An arginine at the end of a helix, just before the chain turns into a short loop, was the landmark of this site on small ribosomal subunit protein bS20 from Myxococcia. Around it lay a largely basic surface, broken by alanines and other aliphatic side chains. The binder was an antibody Fv. All structures here were computed, and every verdict on binding came from a prediction about the interface, not from a measurement.

Target: MAHHKQAEKRNRQSQRRALRNKSVRTGVRTAIKKLRQALARAKPEEVQGLLRQAIRMLDRAHSKGVLTRRAASRRISQVARAAAAATRAKS

Starting design: VH: EVQLVESGGGLVKPGGSLRLSCAASGFNVGDHNLNWVRQAPGKGLEWVGRIYPEPLEEPTDYAAPVKGRFTISRDDSKNTLYLQMNSLKSEDTAVYYCTTTFISIRNKKAEEYWGQGTLVTVSS VL: QSVLTQPPSVSGAPGQRVTISCTGSSSKIKDDDYVYWYQQLPGTAPKLIIYGNSKRPSGVPDRFSASKSGPSASLAITGLQAEDEADYYCQSYDSKDDGYPVFGTGTKVTVL

Structure prediction before any mutation:
Amino acid sequence: MAHHKQAEKRNRQSQRRALRNKSVRTGVRTAIKKLRQALARAKPEEVQGLLRQAIRMLDRAHSKGVLTRRAASRRISQVARAAAAATRAKS
Amino acid sequence: EVQLVESGGGLVKPGGSLRLSCAASGFNVGDHNLNWVRQAPGKGLEWVGRIYPEPLEEPTDYAAPVKGRFTISRDDSKNTLYLQMNSLKSEDTAVYYCTTTFISIRNKKAEEYWGQGTLVTVSS
Amino acid sequence: QSVLTQPPSVSGAPGQRVTISCTGSSSKIKDDDYVYWYQQLPGTAPKLIIYGNSKRPSGVPDRFSASKSGPSASLAITGLQAEDEADYYCQSYDSKDDGYPVFGTGTKVTVL
Repeated sequence: MAHHKQAEKRNRQSQRRALRNKSVRTGVRTAIKKLRQALARAKPEEVQGLLRQAIRMLDRAHSKGVLTRRAASRRISQVARAAAAATRAKS
Repeated sequence: EVQLVESGGGLVKPGGSLRLSCAASGFNVGDHNLNWVRQAPGKGLEWVGRIYPEPLEEPTDYAAPVKGRFTISRDDSKNTLYLQMNSLKSEDTAVYYCTTTFISIRNKKAEEYWGQGTLVTVSS
Repeated sequence: QSVLTQPPSVSGAPGQRVTISCTGSSSKIKDDDYVYWYQQLPGTAPKLIIYGNSKRPSGVPDRFSASKSGPSASLAITGLQAEDEADYYCQSYDSKDDGYPVFGTGTKVTVL
């Protein structure tokens, strides 16, 4: 009786945690998608704000335990590099 | 200076295949959004597809008339964008351009570069 | 099929003003989607002359201007010059999904 109720409680908590983690990952993907689209559509006035939002979402993913610090820092570097490269021609 | 040079166009029969190249200089193709745009003789411009920078996790998008038949790729070591065209149809006859956009975040401006184009003719 | 409709041609004498309309038919130009304009001189690749509805890239003279109002956009050329004789295309995005680029039908500008 008691251990059956505990197993059901652990199952519900695991399902809630999985749904929260998926929501955090979706938020990261959405922020990166908006940045990608601003770059592709030549919306320079939007890029800086969207880059900050993508960085914020990656930091939140680390804070919520979805990403390690190293993974979040690497992803932040990647999105910043892509935004910087799009603005610079070699001469 | 930024330059884009398309090559690989030519005459091909319906059902055939052809691979176009877009050689880039002045920037790294892996770091930029790149597009293919075509123009049938005497007609207007038509977007064909795009490839996103690798760090932004989306490789390619295609216009409906070419989806499943055309594939965009790049080779970072040759700094070259490719368009693989399979199952070619007469309506694919066009000049094909590659293009990219540069954005100045500081100045909030954009600049766009186009190649000179390469002609593909699909005819019996 | 999504279409941005432009007049097939417009003409003007040197020094005059011409305008080119760009209107969505079956796909709407969203309020937050930008319109872009391209000039294509005979035998050359297109050149971006307007981005973000009304902004000019470096090197584009201010006699080229553009605006957007709802589903419609307009390019104006003032002080028309012989070198302005070209084909002009608007470009925006299909309102579905992520919005893929859609070009207008094109307008030939003739200088009389």

Residues are numbered sequentially along each chain, not by an antibody scheme. In the starting model, the light chain surrounded that arginine, target Arg41, and reached target Lys43 and Glu45. Heavy-chain CDR-H2 lay across the helices bearing target Arg36 and Val79, while CDR-H3 spanned target Pro44 and the region near Ala89. Each mutant was compared with the parent, meaning the best design up to that point.

## Mutant 1

Heavy-chain His32Asn with light-chain Gly99Val left predicted binding about the same, and the parent stayed. Asn32 still rested against target Ala86 but lost the histidine's hydrogen bond to the backbone of target Ala85. Val99 traded a backbone hydrogen bond to target Arg41 for contact with target Gln37. Light-chain Asp98 gained a salt bridge to that arginine, which may have offset the losses.

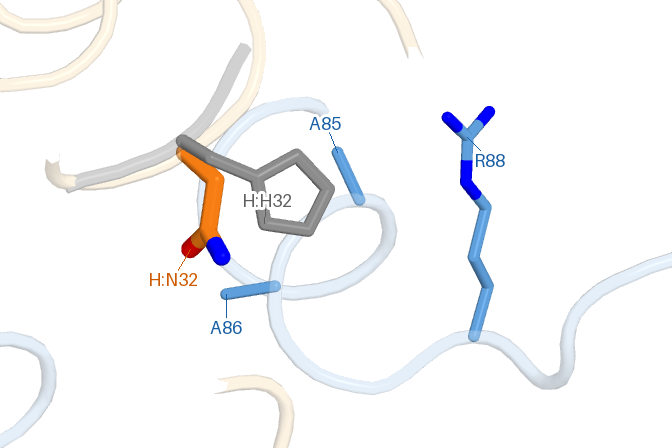
Heavy-chain His32Asn, with the old side chain in gray, the new one in orange, and target Ala85, Ala86 and Arg88 in blue. Throughout, dashed lines are the polar contacts of just the one model drawn; the discussion ignores those that don't recur across predictions.

## Mutant 2

The predicted effect of heavy-chain Tyr52Met and light-chain Tyr34Asp was neutral, so neither was kept. Met52 preserved the contact with target Arg36 and added Ala40. The short Asp34 gave up the tyrosine's packing against target Lys43 and Glu45 and its hydrogen bond to Glu45, only grazing Arg41 and Lys43. A gain and a loss may have cancelled.

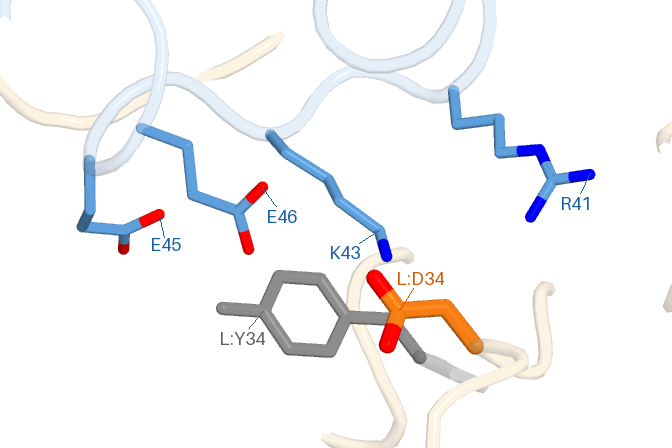
Light-chain Tyr34Asp beside target Arg41, Lys43, Glu45 and Glu46.

## Mutant 3

Heavy-chain Pro55Gly and light-chain Tyr93Phe gave a better predicted binder, which became the parent. Pro55 had leaned on target Gln78, whereas glycine merely brushed that area. Phe93 lay against target Arg41 as the tyrosine had, so that contact needed no hydroxyl. Elsewhere contacts were lost, including the salt bridge from light-chain Lys55 to target Glu45, and the contacts therefore did not explain the gain. Glycine may have let CDR-H2 relax, but neither edit was tested alone.

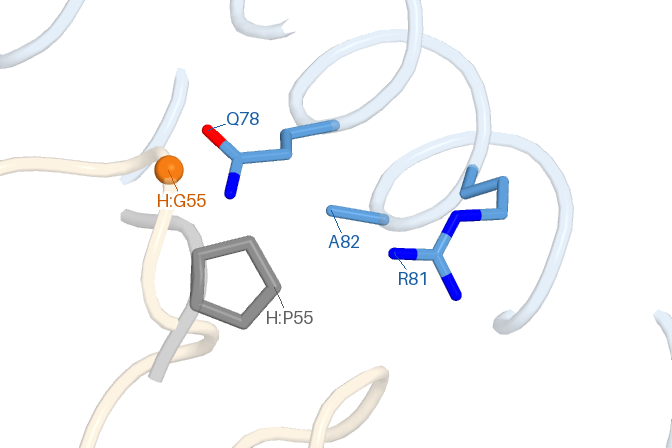
Heavy-chain Pro55Gly near target Gln78, Arg81 and Ala82.

## Mutant 4

With heavy-chain Leu56Gly and light-chain Lys30Gln, the Fv was predicted to bind far worse and was dropped. It could not be placed reliably on the target, so its contacts were unknown. In the parent, Leu56 sat among target Ile32, Arg36, Val79 and Ala82, bridging the helices, while Lys30 had no consistent contact. Removing the leucine's hydrophobic bulk was the likelier cause, though the pairing left that unproven.

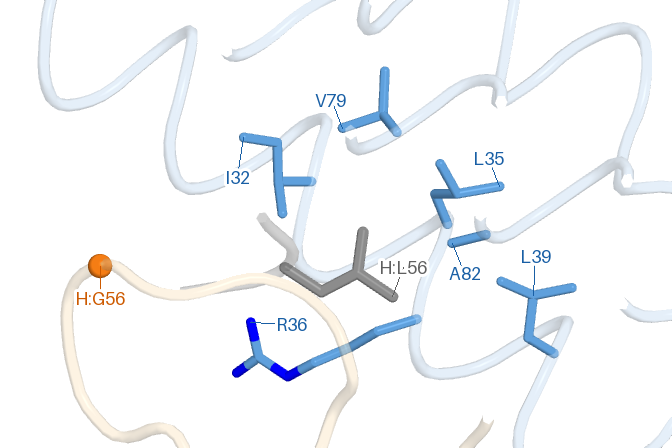
Heavy-chain Leu56Gly, laid onto the parent's pose, among target Ile32, Leu35, Arg36, Leu39, Val79 and Ala82.

## Mutant 5

Heavy-chain Ile103Val and Tyr113Phe matched the parent in silico and were not carried forward. The smaller valine still covered target Ala42 and Pro44 and kept the backbone hydrogen bond to Ala86, though not the one to Thr87. Phe113 came just within reach of target Lys90, where the tyrosine had made no lasting contact. These conservative edits apparently preserved enough of the packing.

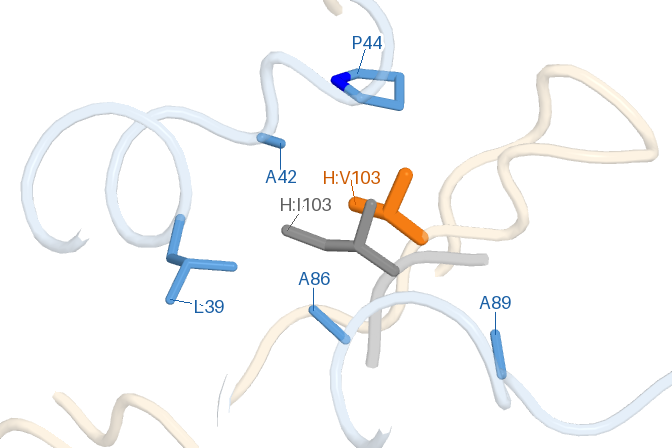
Heavy-chain Ile103Val with target Leu39, Ala42, Pro44, Ala86 and Ala89.

## Mutant 6

Heavy-chain Tyr52Trp made no appreciable difference to predicted binding, and the parent stood. The larger ring kept target Arg36 and Ala40 and extended to Leu39. The light chain gained contacts at target Ala40 and Arg41, but heavy-chain Leu56 slipped off target Val79. Together with the earlier methionine, this suggested that the position accepted various large side chains without rewarding extra bulk.

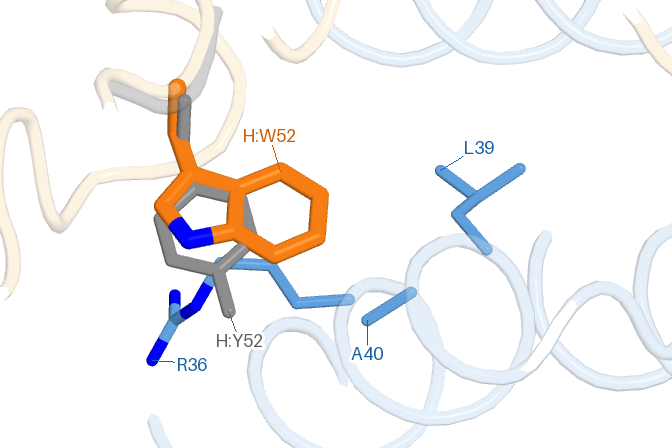
Heavy-chain Tyr52Trp beside target Arg36, Leu39 and Ala40.

## Mutant 7

After light-chain Gly99Ser, the modelled interface was about as good as before, so glycine remained. Serine formed a hydrogen bond to target Arg41, which the glycine had only skimmed. Meanwhile, light-chain Asp33 lost its salt bridge to target Lys43. The edit seemed to redistribute polar contacts with no net benefit.

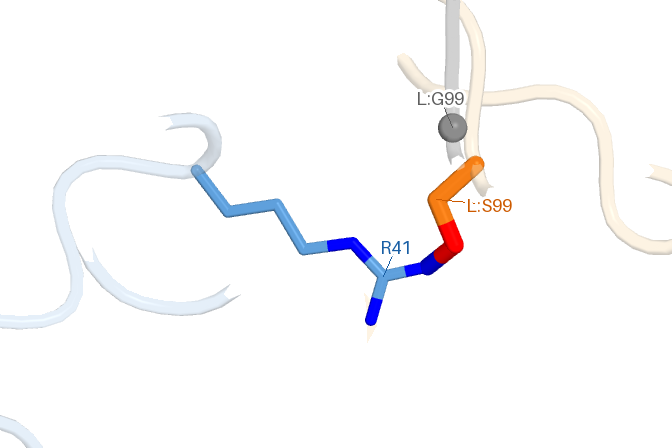
Light-chain Gly99Ser next to target Arg41.

## Mutant 8

The mutant carrying heavy-chain Ile103Leu and light-chain Asp98Asn outperformed the parent in silico and replaced it. Leu103 stayed on target Ala42 and Pro44, but its backbone hydrogen bonding moved from target Ala86 and Thr87 to Arg88. Nearby, heavy-chain Ile105 shifted from target Val47 and Thr87 to Pro44 and Glu45.

Asn98 surrendered salt bridges to target Lys33 and Arg36 and a hydrogen bond to Gln37, so these were dispensable in this combination. Leucine branches farther from the backbone than isoleucine and may have let CDR-H3 settle more favorably, but the credit belonged to the pair.

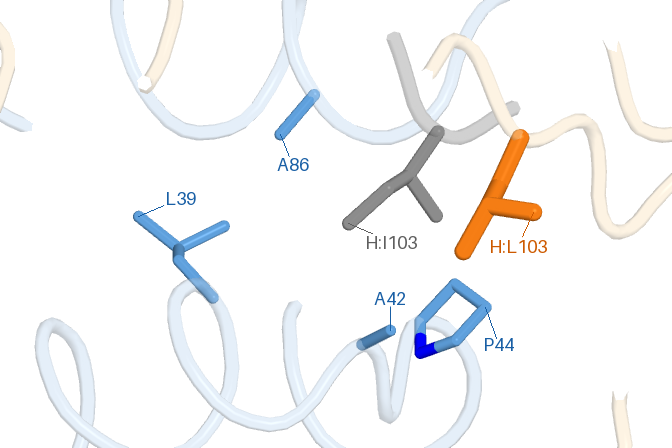
Heavy-chain Ile103Leu among target Leu39, Ala42, Pro44 and Ala86.

## Mutant 9

Heavy-chain Glu54Ser plus light-chain Asp97Arg produced a poorer predicted binder, which was set aside. Heavy-chain position 54 had only marginal contact with target Gln78 either way. Asp97, however, had made a salt bridge to target Lys33 and a backbone hydrogen bond to Gln37, and arginine held neither. Reversing a charge that faced a basic helix plausibly contributed to the decline.

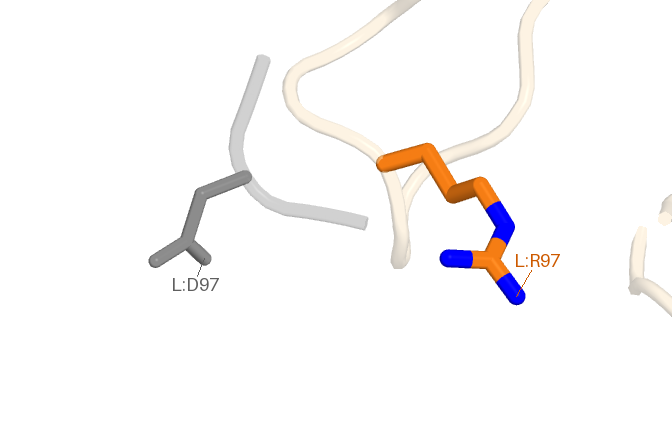
Light-chain Asp97Arg, with the parent laid onto the new pose and no target residue near enough to draw.

## Mutant 10

For heavy-chain Leu56Asp with light-chain Tyr34Thr, the predicted effect was strongly negative, and both were discarded. No trustworthy pose emerged. In the parent, Leu56 had lain against target Arg36 and hydrogen-bonded to it through the backbone, while Tyr34 covered target Ala42, Lys43 and Glu45. Even beside arginines, a carboxylate could be costly to bury in the leucine's aliphatic surroundings, and threonine lacks a ring's reach. Either edit, or both, could have been responsible.

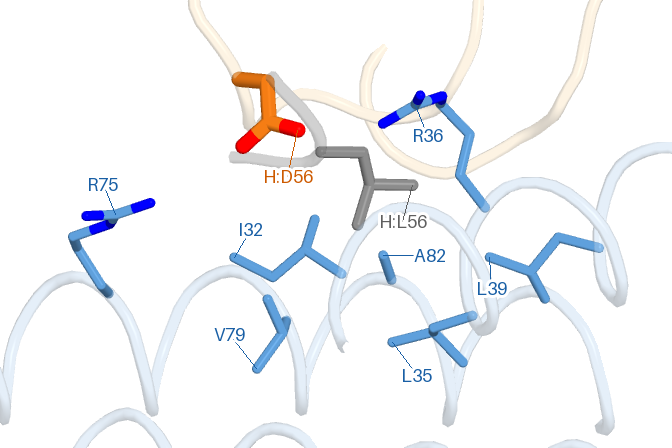
Heavy-chain Leu56Asp, laid onto the parent's pose, with target Ile32, Leu35, Arg36, Leu39, Arg75, Val79 and Ala82.

## Mutant 11

When heavy-chain Gly55Ala was combined with light-chain Ser95Gln, the modelled interface deteriorated sharply, and the parent was retained. Alanine pressed against target Gln78 and Val79, which glycine had scarcely met, and Gln95 lost the serine's faint contact with target Arg41. Heavy-chain Ile105 moved off target Pro44 and Glu45, and heavy-chain Asn33 lost its hydrogen bond to the backbone of target Leu39. The added methyl may have nudged the heavy chain out of position. Proline had fitted there earlier, however, so size alone was an incomplete explanation, and the glutamine could not be ruled out.

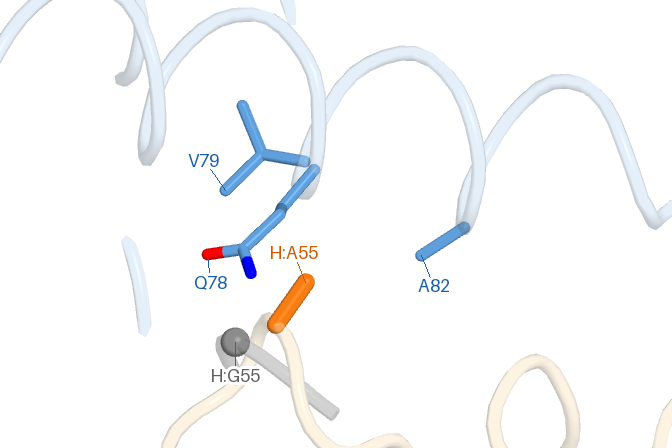
Heavy-chain Gly55Ala near target Gln78, Val79 and Ala82.

## Mutant 12

Light-chain Asp32Pro and Asp97Glu together underperformed in silico and were not adopted. Proline, which has neither a charge nor a backbone NH, lost the aspartate's salt bridge and backbone hydrogen bond to target Lys43. Neighboring light-chain Asp33 also let go of that lysine. Glu97 kept its charge yet lost target Lys33 and Gln37, hinting that side-chain length mattered too, unless the proline had disturbed it indirectly.

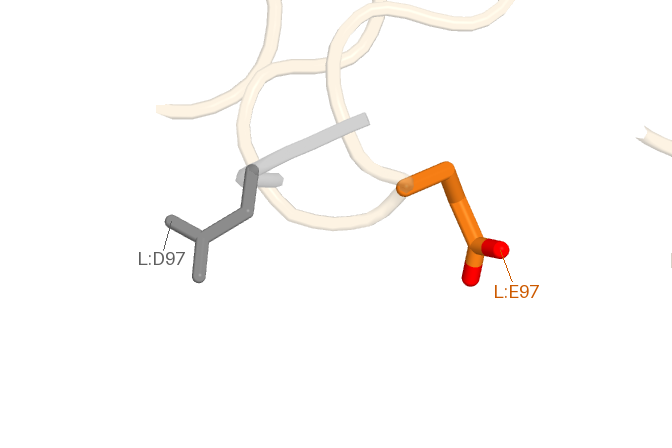
Light-chain Asp97Glu, with the parent laid onto the new pose and no target residue within drawing range.

## Mutant 13

With heavy-chain Asn33Leu alone, the modelled interface improved, and this mutant became the parent. Asparagine had hydrogen-bonded to the backbone of target Leu39, whereas leucine made nonpolar contact with that residue. Heavy-chain Arg50 gained a hydrogen bond to the backbone of target Ala40, and heavy-chain Leu56 reached target Leu35. A hydrophobic side chain probably suited this aliphatic patch better than an amide, which must shed water to form its bond.

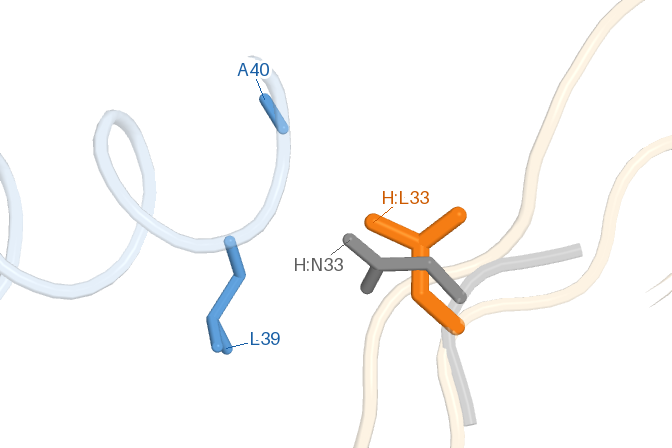
Heavy-chain Asn33Leu beside target Leu39 and Ala40.

## Mutant 14

Light-chain Tyr34Asp, this time by itself, had a negative predicted effect, so tyrosine stayed. The ring had spread over target Ala42, Lys43 and Glu45, with a hydrogen bond to Glu45. Aspartate made only glancing contact with target Arg41 and Lys43, and heavy-chain Arg50 lost its hold on target Ala40. Lost aromatic packing was the likely cost. In mutant 2, the accompanying methionine or the different parent may have masked it.

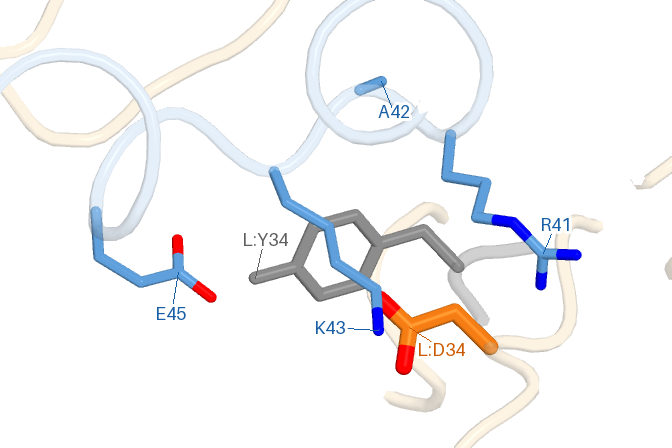
Light-chain Tyr34Asp with target Arg41, Ala42, Lys43 and Glu45.

## Mutant 15

An Fv with heavy-chain Ile105Leu and light-chain Ser54Asn was predicted to bind about as well as the parent and did not replace it. Leu105 kept target Pro44 and Glu45 while losing Thr87, which suggested that the threonine contact contributed little. Light-chain position 54 had no regular contact with the target before or after.

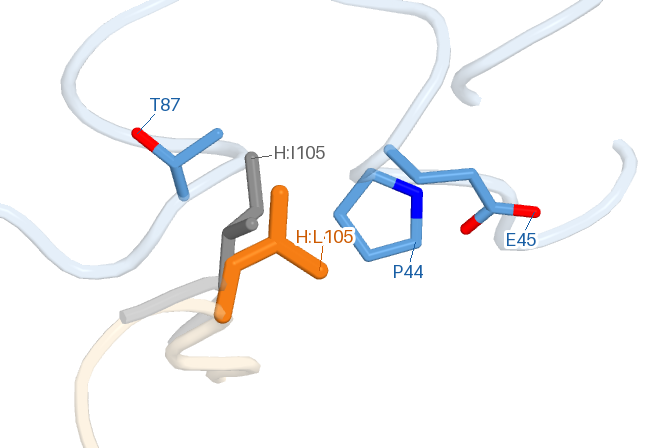
Heavy-chain Ile105Leu near target Pro44, Glu45 and Thr87.

## Mutant 16

Light-chain Asp32Asn and Asp33Asn were jointly neutral in silico, leaving the parent in place. The aspartates' salt bridges to target Arg41 and Lys43 disappeared, although Asn32 kept the backbone hydrogen bond to Lys43. Light-chain Lys30 also no longer sat close to the like-charged target Arg41. Relief of that repulsion may have compensated, or the salt bridges may have been worth little, as is common where water competes.

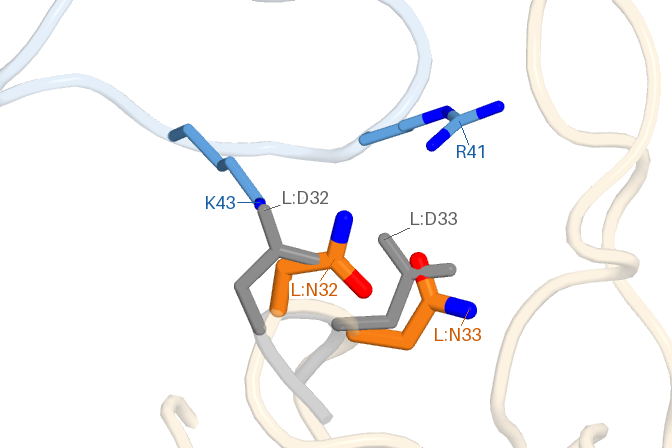
Light-chain Asp32Asn and Asp33Asn beside target Arg41 and Lys43.

## Mutant 17

Heavy-chain His32Asn, now without a partner edit, left the prediction essentially unchanged and was not kept. Histidine had rested on target Ala85, which asparagine hardly reached. As in mutant 1, the histidine appeared to contribute little.

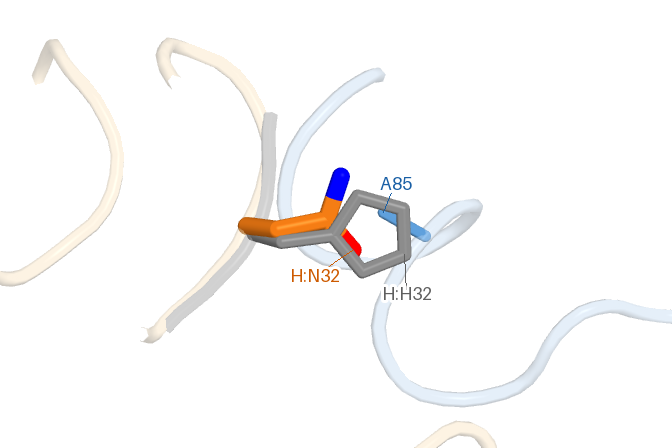
Heavy-chain His32Asn next to target Ala85.

## The final design and the target's preferences

Mutant 13 was the best design overall and a far better predicted binder than the start. It carried heavy-chain Asn33Leu, Pro55Gly and Ile103Leu, with light-chain Tyr93Phe and Asp98Asn.

Final design: VH: EVQLVESGGGLVKPGGSLRLSCAASGFNVGDHLLNWVRQAPGKGLEWVGRIYPEGLEEPTDYAAPVKGRFTISRDDSKNTLYLQMNSLKSEDTAVYYCTTTFLSIRNKKAEEYWGQGTLVTVSS VL: QSVLTQPPSVSGAPGQRVTISCTGSSSKIKDDDYVYWYQQLPGTAPKLIIYGNSKRPSGVPDRFSASKSGPSASLAITGLQAEDEADYYCQSFDSKDNGYPVFGTGTKVTVL

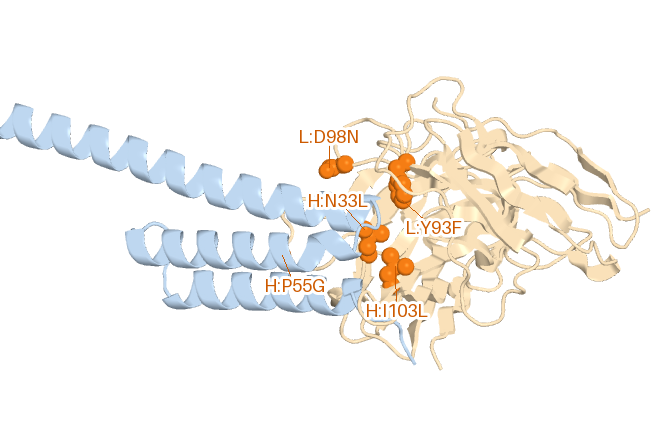
The final complex, with the target in pale blue, the binder in pale orange and the side chains that differ from the start as orange spheres.

Although the target was rich in positive charge, the predictions mainly favored well-fitted nonpolar packing. The clearest case was heavy-chain Leu33 against target Leu39, the only gain traced to a single edit. They also favored designs with heavy-chain Leu56 on target Leu35 and Arg36 and glycine just before it, although that evidence came from paired edits. Heavy-chain positions 103 and 105 held branched aliphatic side chains around target Pro44, with leucine at 103 part of an improving pair. Heavy-chain position 52 accepted several large residues over target Arg36 and Ala40.

On the light chain, the predictions favored Tyr34 across target Ala42, Lys43 and Glu45, and probably Asp97 opposite target Lys33. A phenyl ring at light-chain position 93 sufficed against target Arg41. Salt bridges were of unequal value, since light-chain aspartates 32, 33 and 98 gave way to asparagine without a net predicted penalty in the combinations tried.

The predictions argued against stripping the ring from light-chain Tyr34. With the caution due to paired edits, they also disfavored glycine or aspartate at heavy-chain 56, alanine at heavy-chain 55, proline at light-chain 32, and arginine or glutamate at light-chain 97.